Designing a minibinder for a TusE/DsrC/DsvC family sulfur relay protein

The starting design is a helical minibinder of 93 residues, set against a sulfur relay protein from Desulfobulbaceae. Every structure here is computed, and every statement about binding is a prediction with no measurement behind it.

Target: MATIEHNGKSYNVDEDGFLTKGMEEWDQGWVEYVKSVEGISELTDEHNKVINTLQDYYKKNGIAPMVRILSKTTGFPLKRIYELFPSGPGKGACKMAGLPKPTGCV

Starting design: QEKLSIKQVLQIYIYTAMMGDADDAEKYKKILKKRKKFYKNDKKMKKRVKLAEKLAKYLELFLKDPDKYEENEETDKIMDKLMKIMKELKKEQ

In silico complex, binder last:
């Protein structure tokens, strides 16, 4: 368990940098923190669509969607999703969305 | 820390590979190799591990050269089979 600080706000994270309370702690400040760590120059409507899709799917199903489902649901080819999130949908997009680390266990 | 069963290790390997988490997928691939004695005489588990490794290799190649390794019917079939394997492993726990 660790704490990170970004623009005067503290966030509780696990050993891999994911929010320990997930979407309960999630806010725009968390999004901006992950954006800076991931080296993403600008958050676009496409980034937001991926984030919202992940959050909605997780709320409904209790786990993050696998990349094929994410691609079909967003309408973005897999190549585009990796262009938007260079660390990939797991460590990049799921982390930014405030989801727990995707381990395959519910 | 509690030791994961070989089936649990395979579940995590498949999921991390499908999510494009290369570092974690490599970690669990190494655990599978170290524990090969637990499934070397199990034809069903050997086929599951081989299929998971095939997907992980495809995604590794895709990330290096996306234009060359585009998604196709073969990789769709592999993903479908691995989704079924994930459901089977959940039931076998």
């Amino acid at each position: 368990m660790a704490t990170i600080e970004h623009n005067g706000k503290s966030y509780n994270v696990d050993e891999d940098g994911f929010l320990t309370k997930g979407m309960e702690e999630w806010d725009q400040g968390w999004v901006e923190y992950v954006k800076s760590v991931e080296g993403i120059s600008e958050l676009t409507d496409e980034h937001n669509k991926v984030i919202n899709t992940l959050q909605d799917y997780y709320k409904k199903n209790g786990i993050a969607p696998m990349v094929r489902i994410l691609s079909k649901t967003t309408g973005f080819p897999l190549k585009r999703i990796y262009e938007l999130f260079p660390s990939g949908p797991g460590k990049g997009a799921c982390k930014m969305a405030g989801l727990p680390k995707p381990t395959g266990c519910v | 820390q509690e030791k994961l069963s070989i089936k649990q290790v395979l579940q995590i390997y498949i999921y991390t590979a499908m999510m494009g988490d290369a570092d974690d997928a490599e970690k669990y691939k190494k655990i599978l190799k170290k524990r090969k004695k637990f499934y070397k005489n199990d034809k069903k588990m050997k086929k599951r591990v081989k299929l998971a490794e095939k997907l992980a290799k495809y995604l590794e190649l895709f990330l290096k050269d996306p234009d060359k390794y585009e998604e196709n019917e073969e990789t769709d079939k592999i993903m479908d089979k691995l989704m079924k394997i994930m459901k089977e492993l959940k039931k076998e726990q």

On the binder's first helix, Y15, M18 and M19 gather around target M66, with Y15 also reaching the target's P102–G104 loop. Binder D21, D23 and D24 pair with target K91 and K101. On the third helix, F62 and L63 lie against target Y82, and E71 in the following loop touches target L78. The fourth helix brings M79 and D80 to target R68, and M83 and M86 to target M66. Each variant is made from, and compared with, the best design so far, called the current lead.

1. M18→Q, on the first helix, gives much higher predicted affinity. Methionine only rests against target M66. Glutamine keeps that contact, adds target V67 and hydrogen-bonds to the V67 backbone, while its own backbone bonds to target Y82. Binder Y15 also gains a bond to the backbone of target P65. The amide probably helps by satisfying a backbone group that methionine cannot. This variant becomes the current lead.

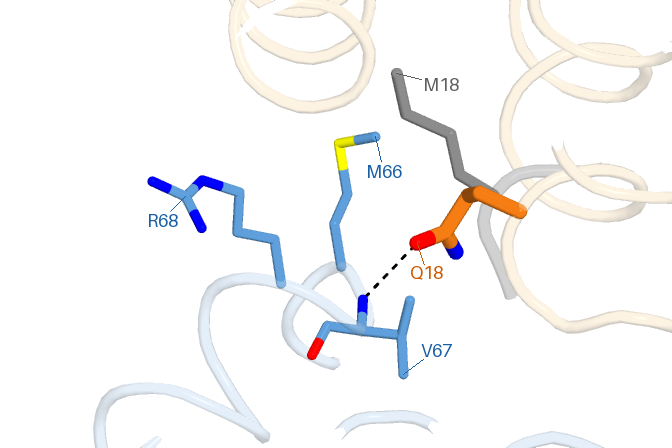
M18→Q beside target M66, V67 and R68, with the old side chain gray, the new one orange and target residues blue. In every panel, a dashed line is a polar contact in that particular model; some don't hold up in repeat predictions, and the text doesn't count them.

2. Q18→S with L63→Y, on the third helix, comes out behind in the prediction. Serine retains target M66 but loses V67 and the hydrogen bonds, while tyrosine lies on target Y82 as leucine does. The pose shifts, and the binder lets go of target C105. Serine may be too short, though the effects of the two mutations cannot be separated.

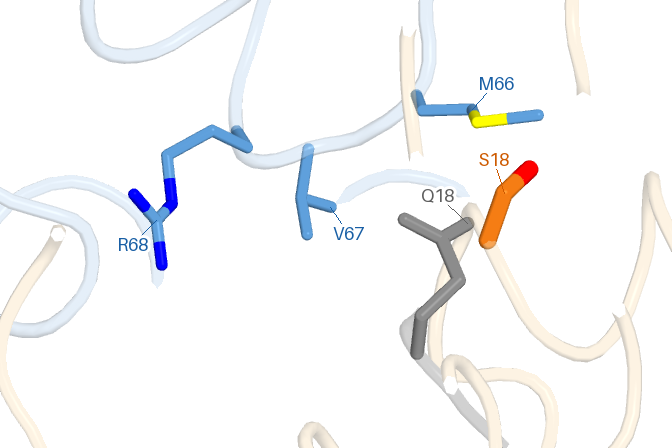
Q18→S near target M66, V67 and R68.

3. M79→F, on the fourth helix, is predicted to improve binding. Methionine touches target R68, whereas phenylalanine covers both R68 and V67, and binder F62 gains contact with target Y82. The broad ring plausibly fills more of the space beside the valine and the arginine's hydrocarbon stem. F79 joins Q18 in the current lead.

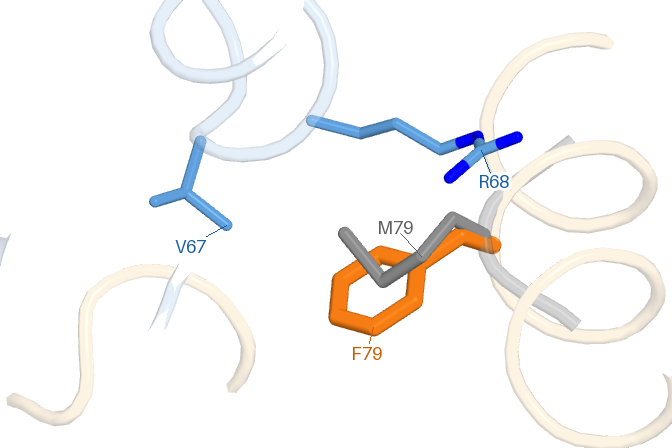
M79→F beside target V67 and R68.

4. L59→A, on the third helix, together with F79→L gives much lower predicted affinity. Position 59 only grazes the target before and after. Position 79 moves from target V67 and R68 to M66 and I69, and in the shifted pose binder Y15 loses target M66 and its bonds to the A64 and P65 backbone. Both mutations remove bulk, and either could unsettle the fit.

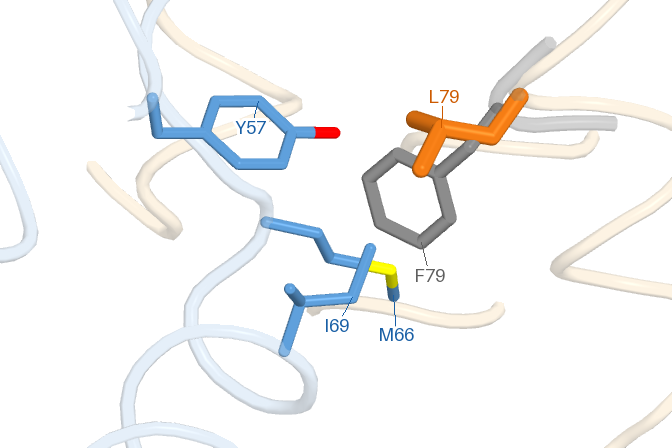
F79→L with target Y57, M66 and I69, the old binder overlaid on the new pose.

5. Q18→M with E71→F, in the loop before the fourth helix, falls far behind in the prediction. Methionine loses the side-chain bond to target V67, though a backbone-to-backbone bond forms. Phenylalanine stays against target L78 but cannot bond to its backbone as glutamate does. Binder Y15 also loses target M66. This pair alone cannot show which mutation is costly.

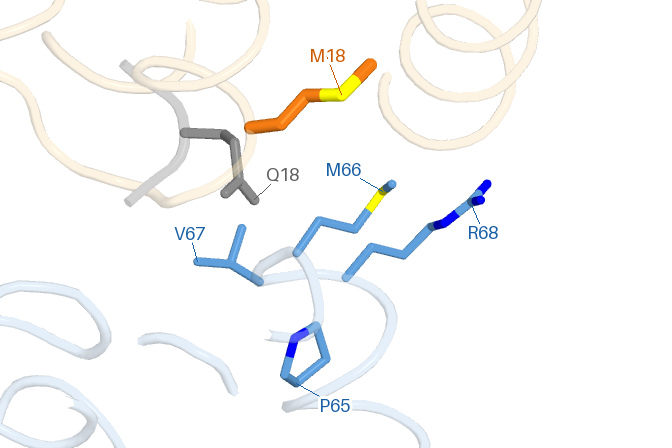
Q18→M among target P65, M66, V67 and R68.

6. Q18→I is predicted to impair binding severely. Isoleucine has no amide with which to reproduce glutamine's bond to the backbone of target V67. However, the model finds no reliable placement for this variant, so its contacts cannot be read and that explanation is tentative.

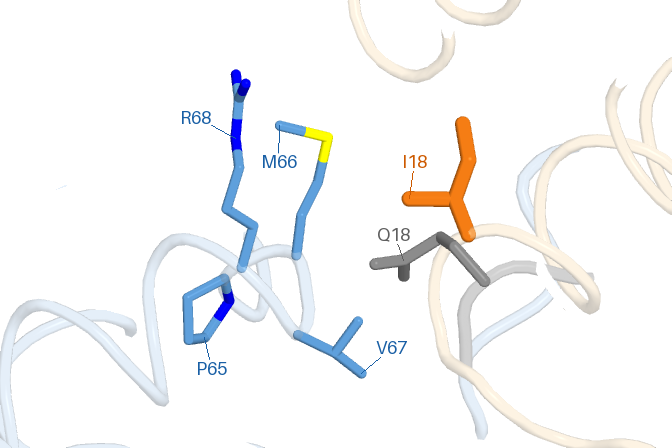
Q18→I near target P65, M66, V67 and R68.

7. With E71→D, predicted affinity drops steeply. Glutamate lies against target L78 and bonds to its backbone, whereas the shorter aspartate forms a salt bridge with target R68. Binder Y15 meanwhile loses target G104 and its bonds to A64 and P65. The new charge pair seems a poor exchange for these contacts.

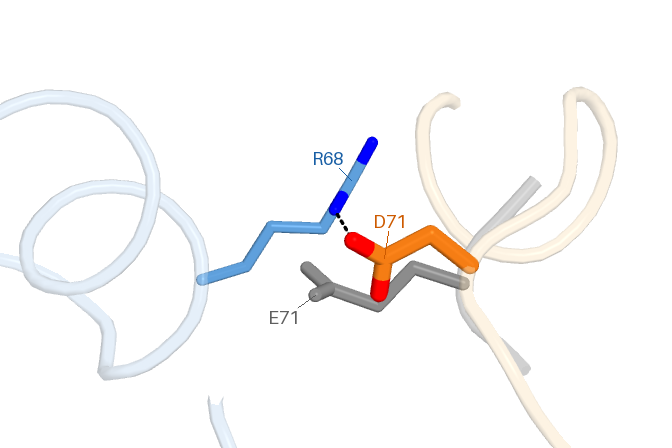
E71→D with target R68, the old binder overlaid on the new pose.

8. I14→M, on the first helix, lowers predicted affinity. Isoleucine merely brushes target M66, and methionine makes no lasting contact. Elsewhere, binder M19 trades target G90 for V67, and binder F62 loses target K79 and Y82. The effect looks indirect, and the contacts at position 14 do not explain it.

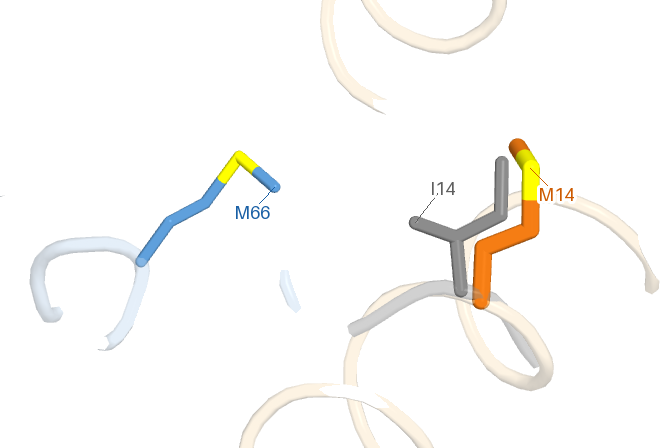
I14→M near target M66.

9. F79→V comes out far behind in the prediction. Valine keeps target R68 but exchanges V67 for I69, and the pose shifts. Binder D76 finds a salt bridge with target K72, yet binder Y15 loses M66 and its bonds to A64 and P65. Valine may be too small to hold the fourth helix in place.

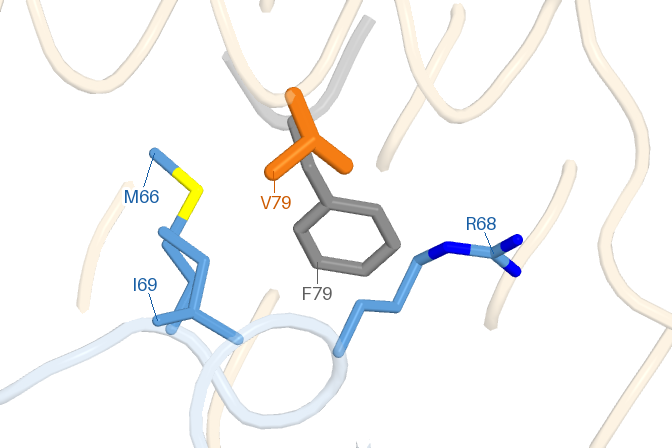
F79→V with target M66, R68 and I69, the old binder overlaid on the new pose.

10. E71→F alone raises predicted affinity. Glutamate's bond to the backbone of target L78 goes, but the ring spreads across L78, K79 and Y82, a patch offering leucine, a lysine stem and an aromatic face. Binder Y15 gains target I63 while losing its bond to P65, and binder M19 forms a backbone bond with target G90. Wider nonpolar contact is the likely benefit, and F71 enters the current lead. Variant 5 differs from this one only by Q18→M, which points to methionine as the cause of that decline.

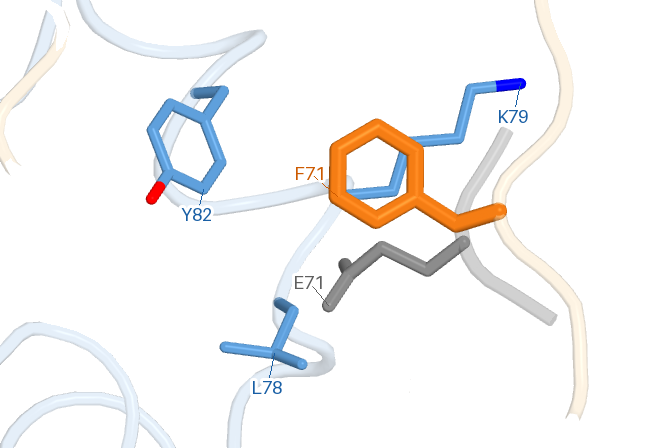
E71→F against target L78, K79 and Y82, the old binder overlaid on the new pose.

11. D24→L, on the second helix, with D76→E, on the fourth, comes out ahead in the prediction. Leucine gives up the salt bridge to target K101 and settles against T103, while binder D21 now pairs with both K91 and K101. Aspartate 76 hardly reaches the target, but the longer glutamate forms a salt bridge with target R68 and also bonds to it through its own backbone. Either mutation could supply the gain, and both are carried into the current lead.

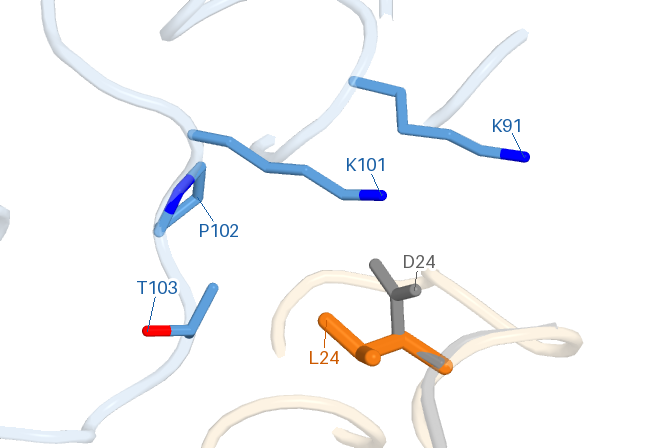
D24→L near target K91, K101, P102 and T103.

12. Y15→E, on the first helix, is predicted to impair binding greatly. Tyrosine contacts target I63, M66 and P102–G104 and bonds to the backbone of A64. Glutamate only skims P102 and T103. A smaller, charged side chain apparently cannot replace the ring that spans these two target loops.

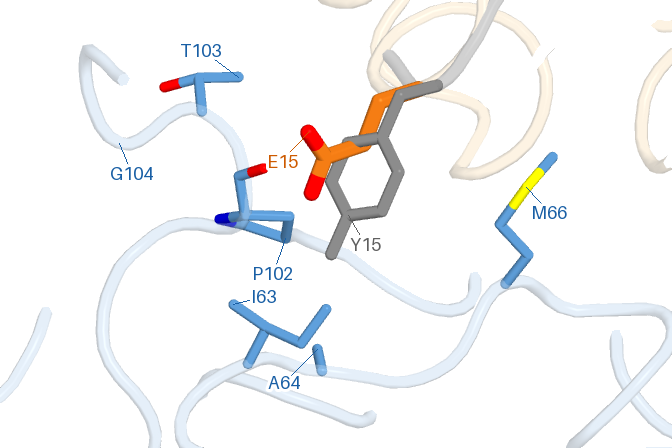
Y15→E among target I63, A64, M66, P102, T103 and G104.

13. For Q18→N, predicted affinity is lower. Asparagine keeps target M66, but only its backbone bonds to V67, and the bond to target Y82 disappears. Neighboring binder M19 loses target A64, P89 and its bond to G90. The amide is probably one carbon short of the reach it needs.

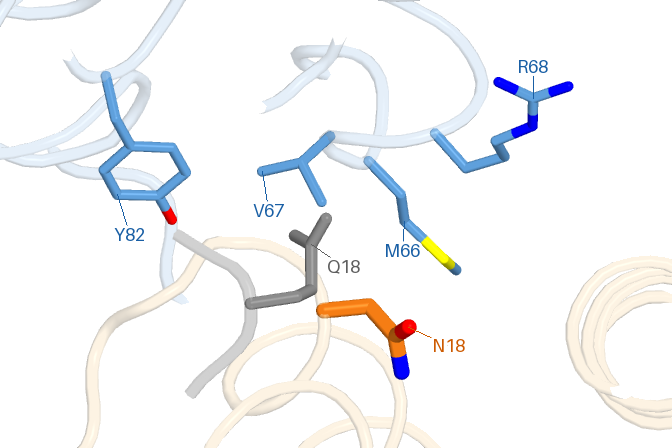
Q18→N with target M66, V67, R68 and Y82.

14. Q18→I, now in the lead carrying L24, F71 and E76, again lands far behind in the prediction. Isoleucine touches target V67 and keeps the backbone bond to Y82, but loses M66 and the side-chain bond to V67. Binder Y15 also loses target I63 and its bond to A64. Nonpolar contact does not seem to replace the amide.

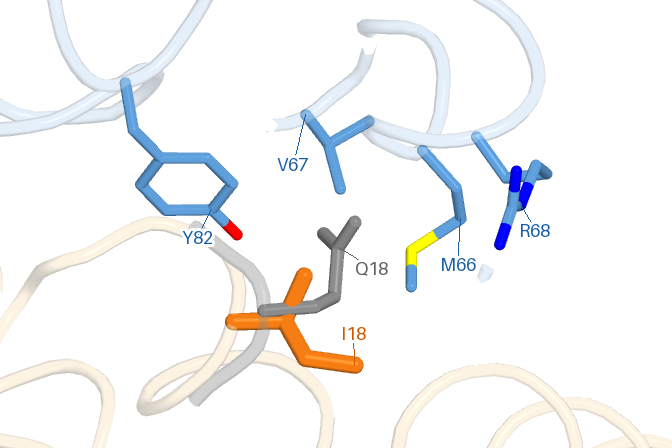
Q18→I with target M66, V67, R68 and Y82.

15. F79→L leaves predicted affinity about the same. In the current lead, F79 lies against target L78 and Y82, no longer V67 and R68, and leucine touches the same residues. A sizable hydrophobic side chain seems sufficient here. Because the background differs, this does not settle which mutation hurts variant 4. The lead keeps F79.

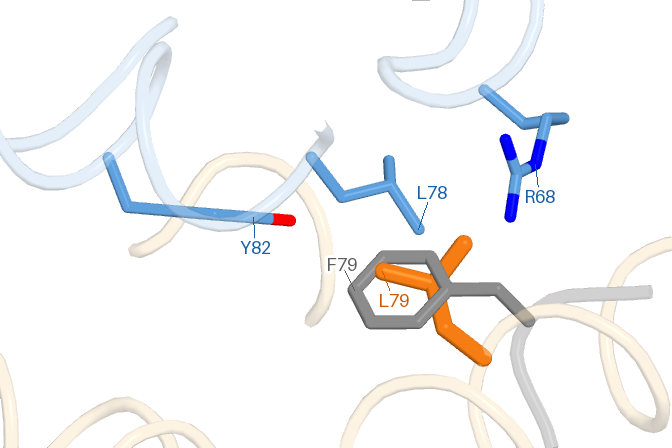
F79→L near target R68, L78 and Y82.

16. F71→W comes out roughly level in the prediction. Both rings cover target L78, K79 and Y82, and binder E76 picks up a contact with L78. The patch appears to accept a larger aromatic group without rewarding it, so F71 stays.

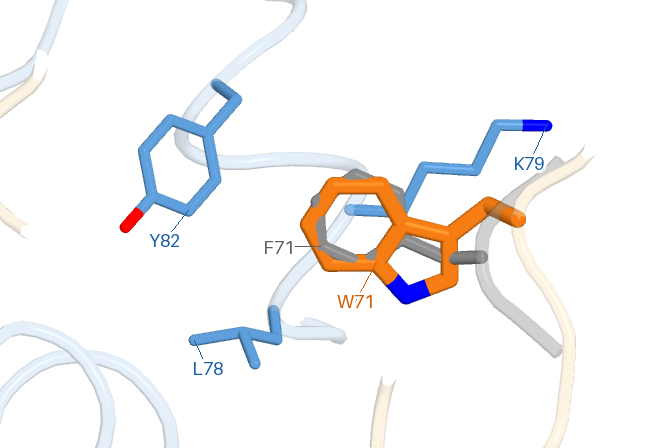
F71→W against target L78, K79 and Y82.

17. Q18→W sharply reduces predicted affinity. Tryptophan retains target M66 and V67 and the backbone bond to Y82, but not the side-chain bond to V67. Binder M19 loses target A64, and binder D21 loses its salt bridge with target K91. The missing bond probably matters, and the ring's bulk may also disturb its neighbors.

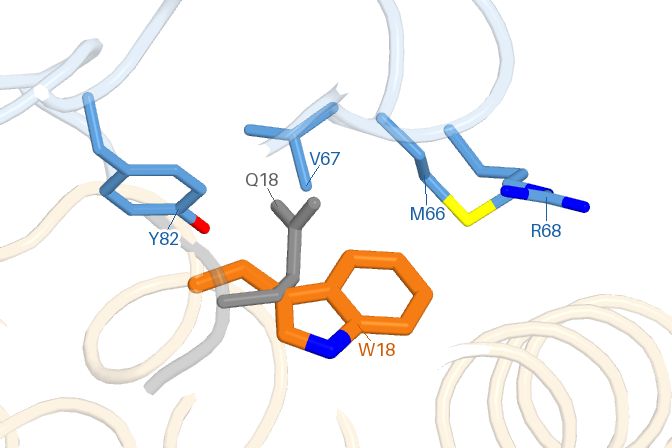
Q18→W with target M66, V67, R68 and Y82.

18. G20→L, in the loop after the first helix, is predicted to impair binding. Glycine sits lightly by target S87 and P89, while leucine presses against Y82, G88 and P89. Despite that added contact, binder D21 loses target K91 and binder M19 loses target A64. The turn may need glycine's small size or backbone freedom.

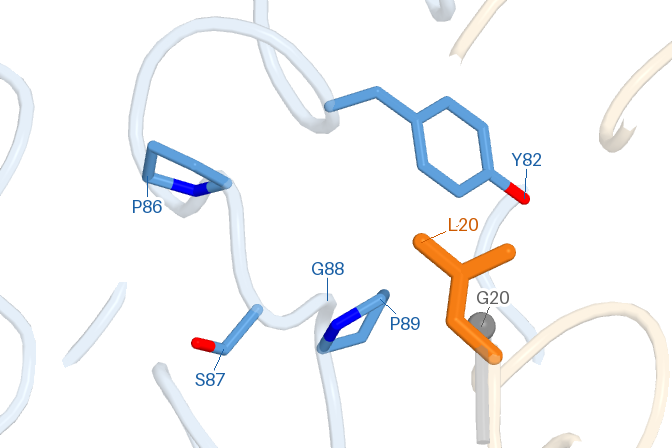
G20→L beside target Y82, P86, S87, G88 and P89.

The best design overall is variant 11, carrying M18→Q, D24→L, E71→F, D76→E and M79→F. Its predicted affinity is much higher than that of the starting design, and its interface is modelled with confidence.

Final design: QEKLSIKQVLQIYIYTAQMGDADLAEKYKKILKKRKKFYKNDKKMKKRVKLAEKLAKYLELFLKDPDKYEFNEETEKIFDKLMKIMKELKKEQ

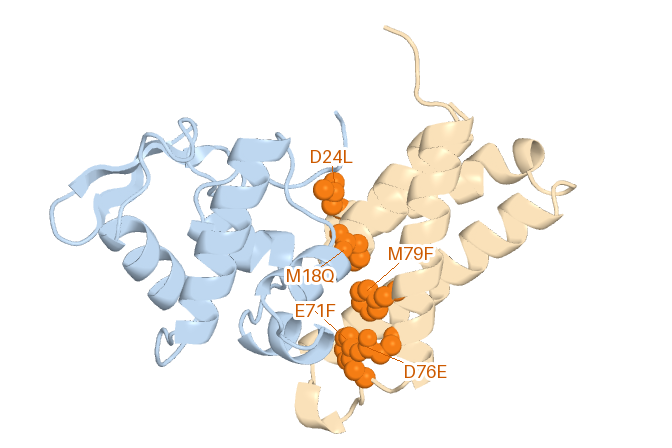
The whole final complex, with the target pale blue, the binder pale orange and side chains that differ from the start as orange spheres.

Against this target, the predictions favor a first helix that fits closely around target M66. Binder position 15 wants tyrosine, spanning target I63–M66 and P102–G104. Position 18 wants glutamine, whose amide reaches the backbone of target V67; every shorter or hydrophobic alternative tried falls behind. Binder M19 extends this surface to target P89 and G90.

The patch formed by target L78, K79 and Y82 favors phenylalanine or tryptophan at binder position 71 and phenylalanine or leucine at 79, alongside F62. Acidic side chains meet the surrounding positive charges, with binder D21 at target K91 and K101, and E76 and D80 at target R68. The benefit of E76 is seen only together with L24.

The predictions argue against glutamate at binder position 15, aspartate at 71, valine at 79, methionine at 14 and leucine in place of G20. More broadly, they disfavor new contacts that come at the expense of those already made by binder Y15, Q18, M19 and D21.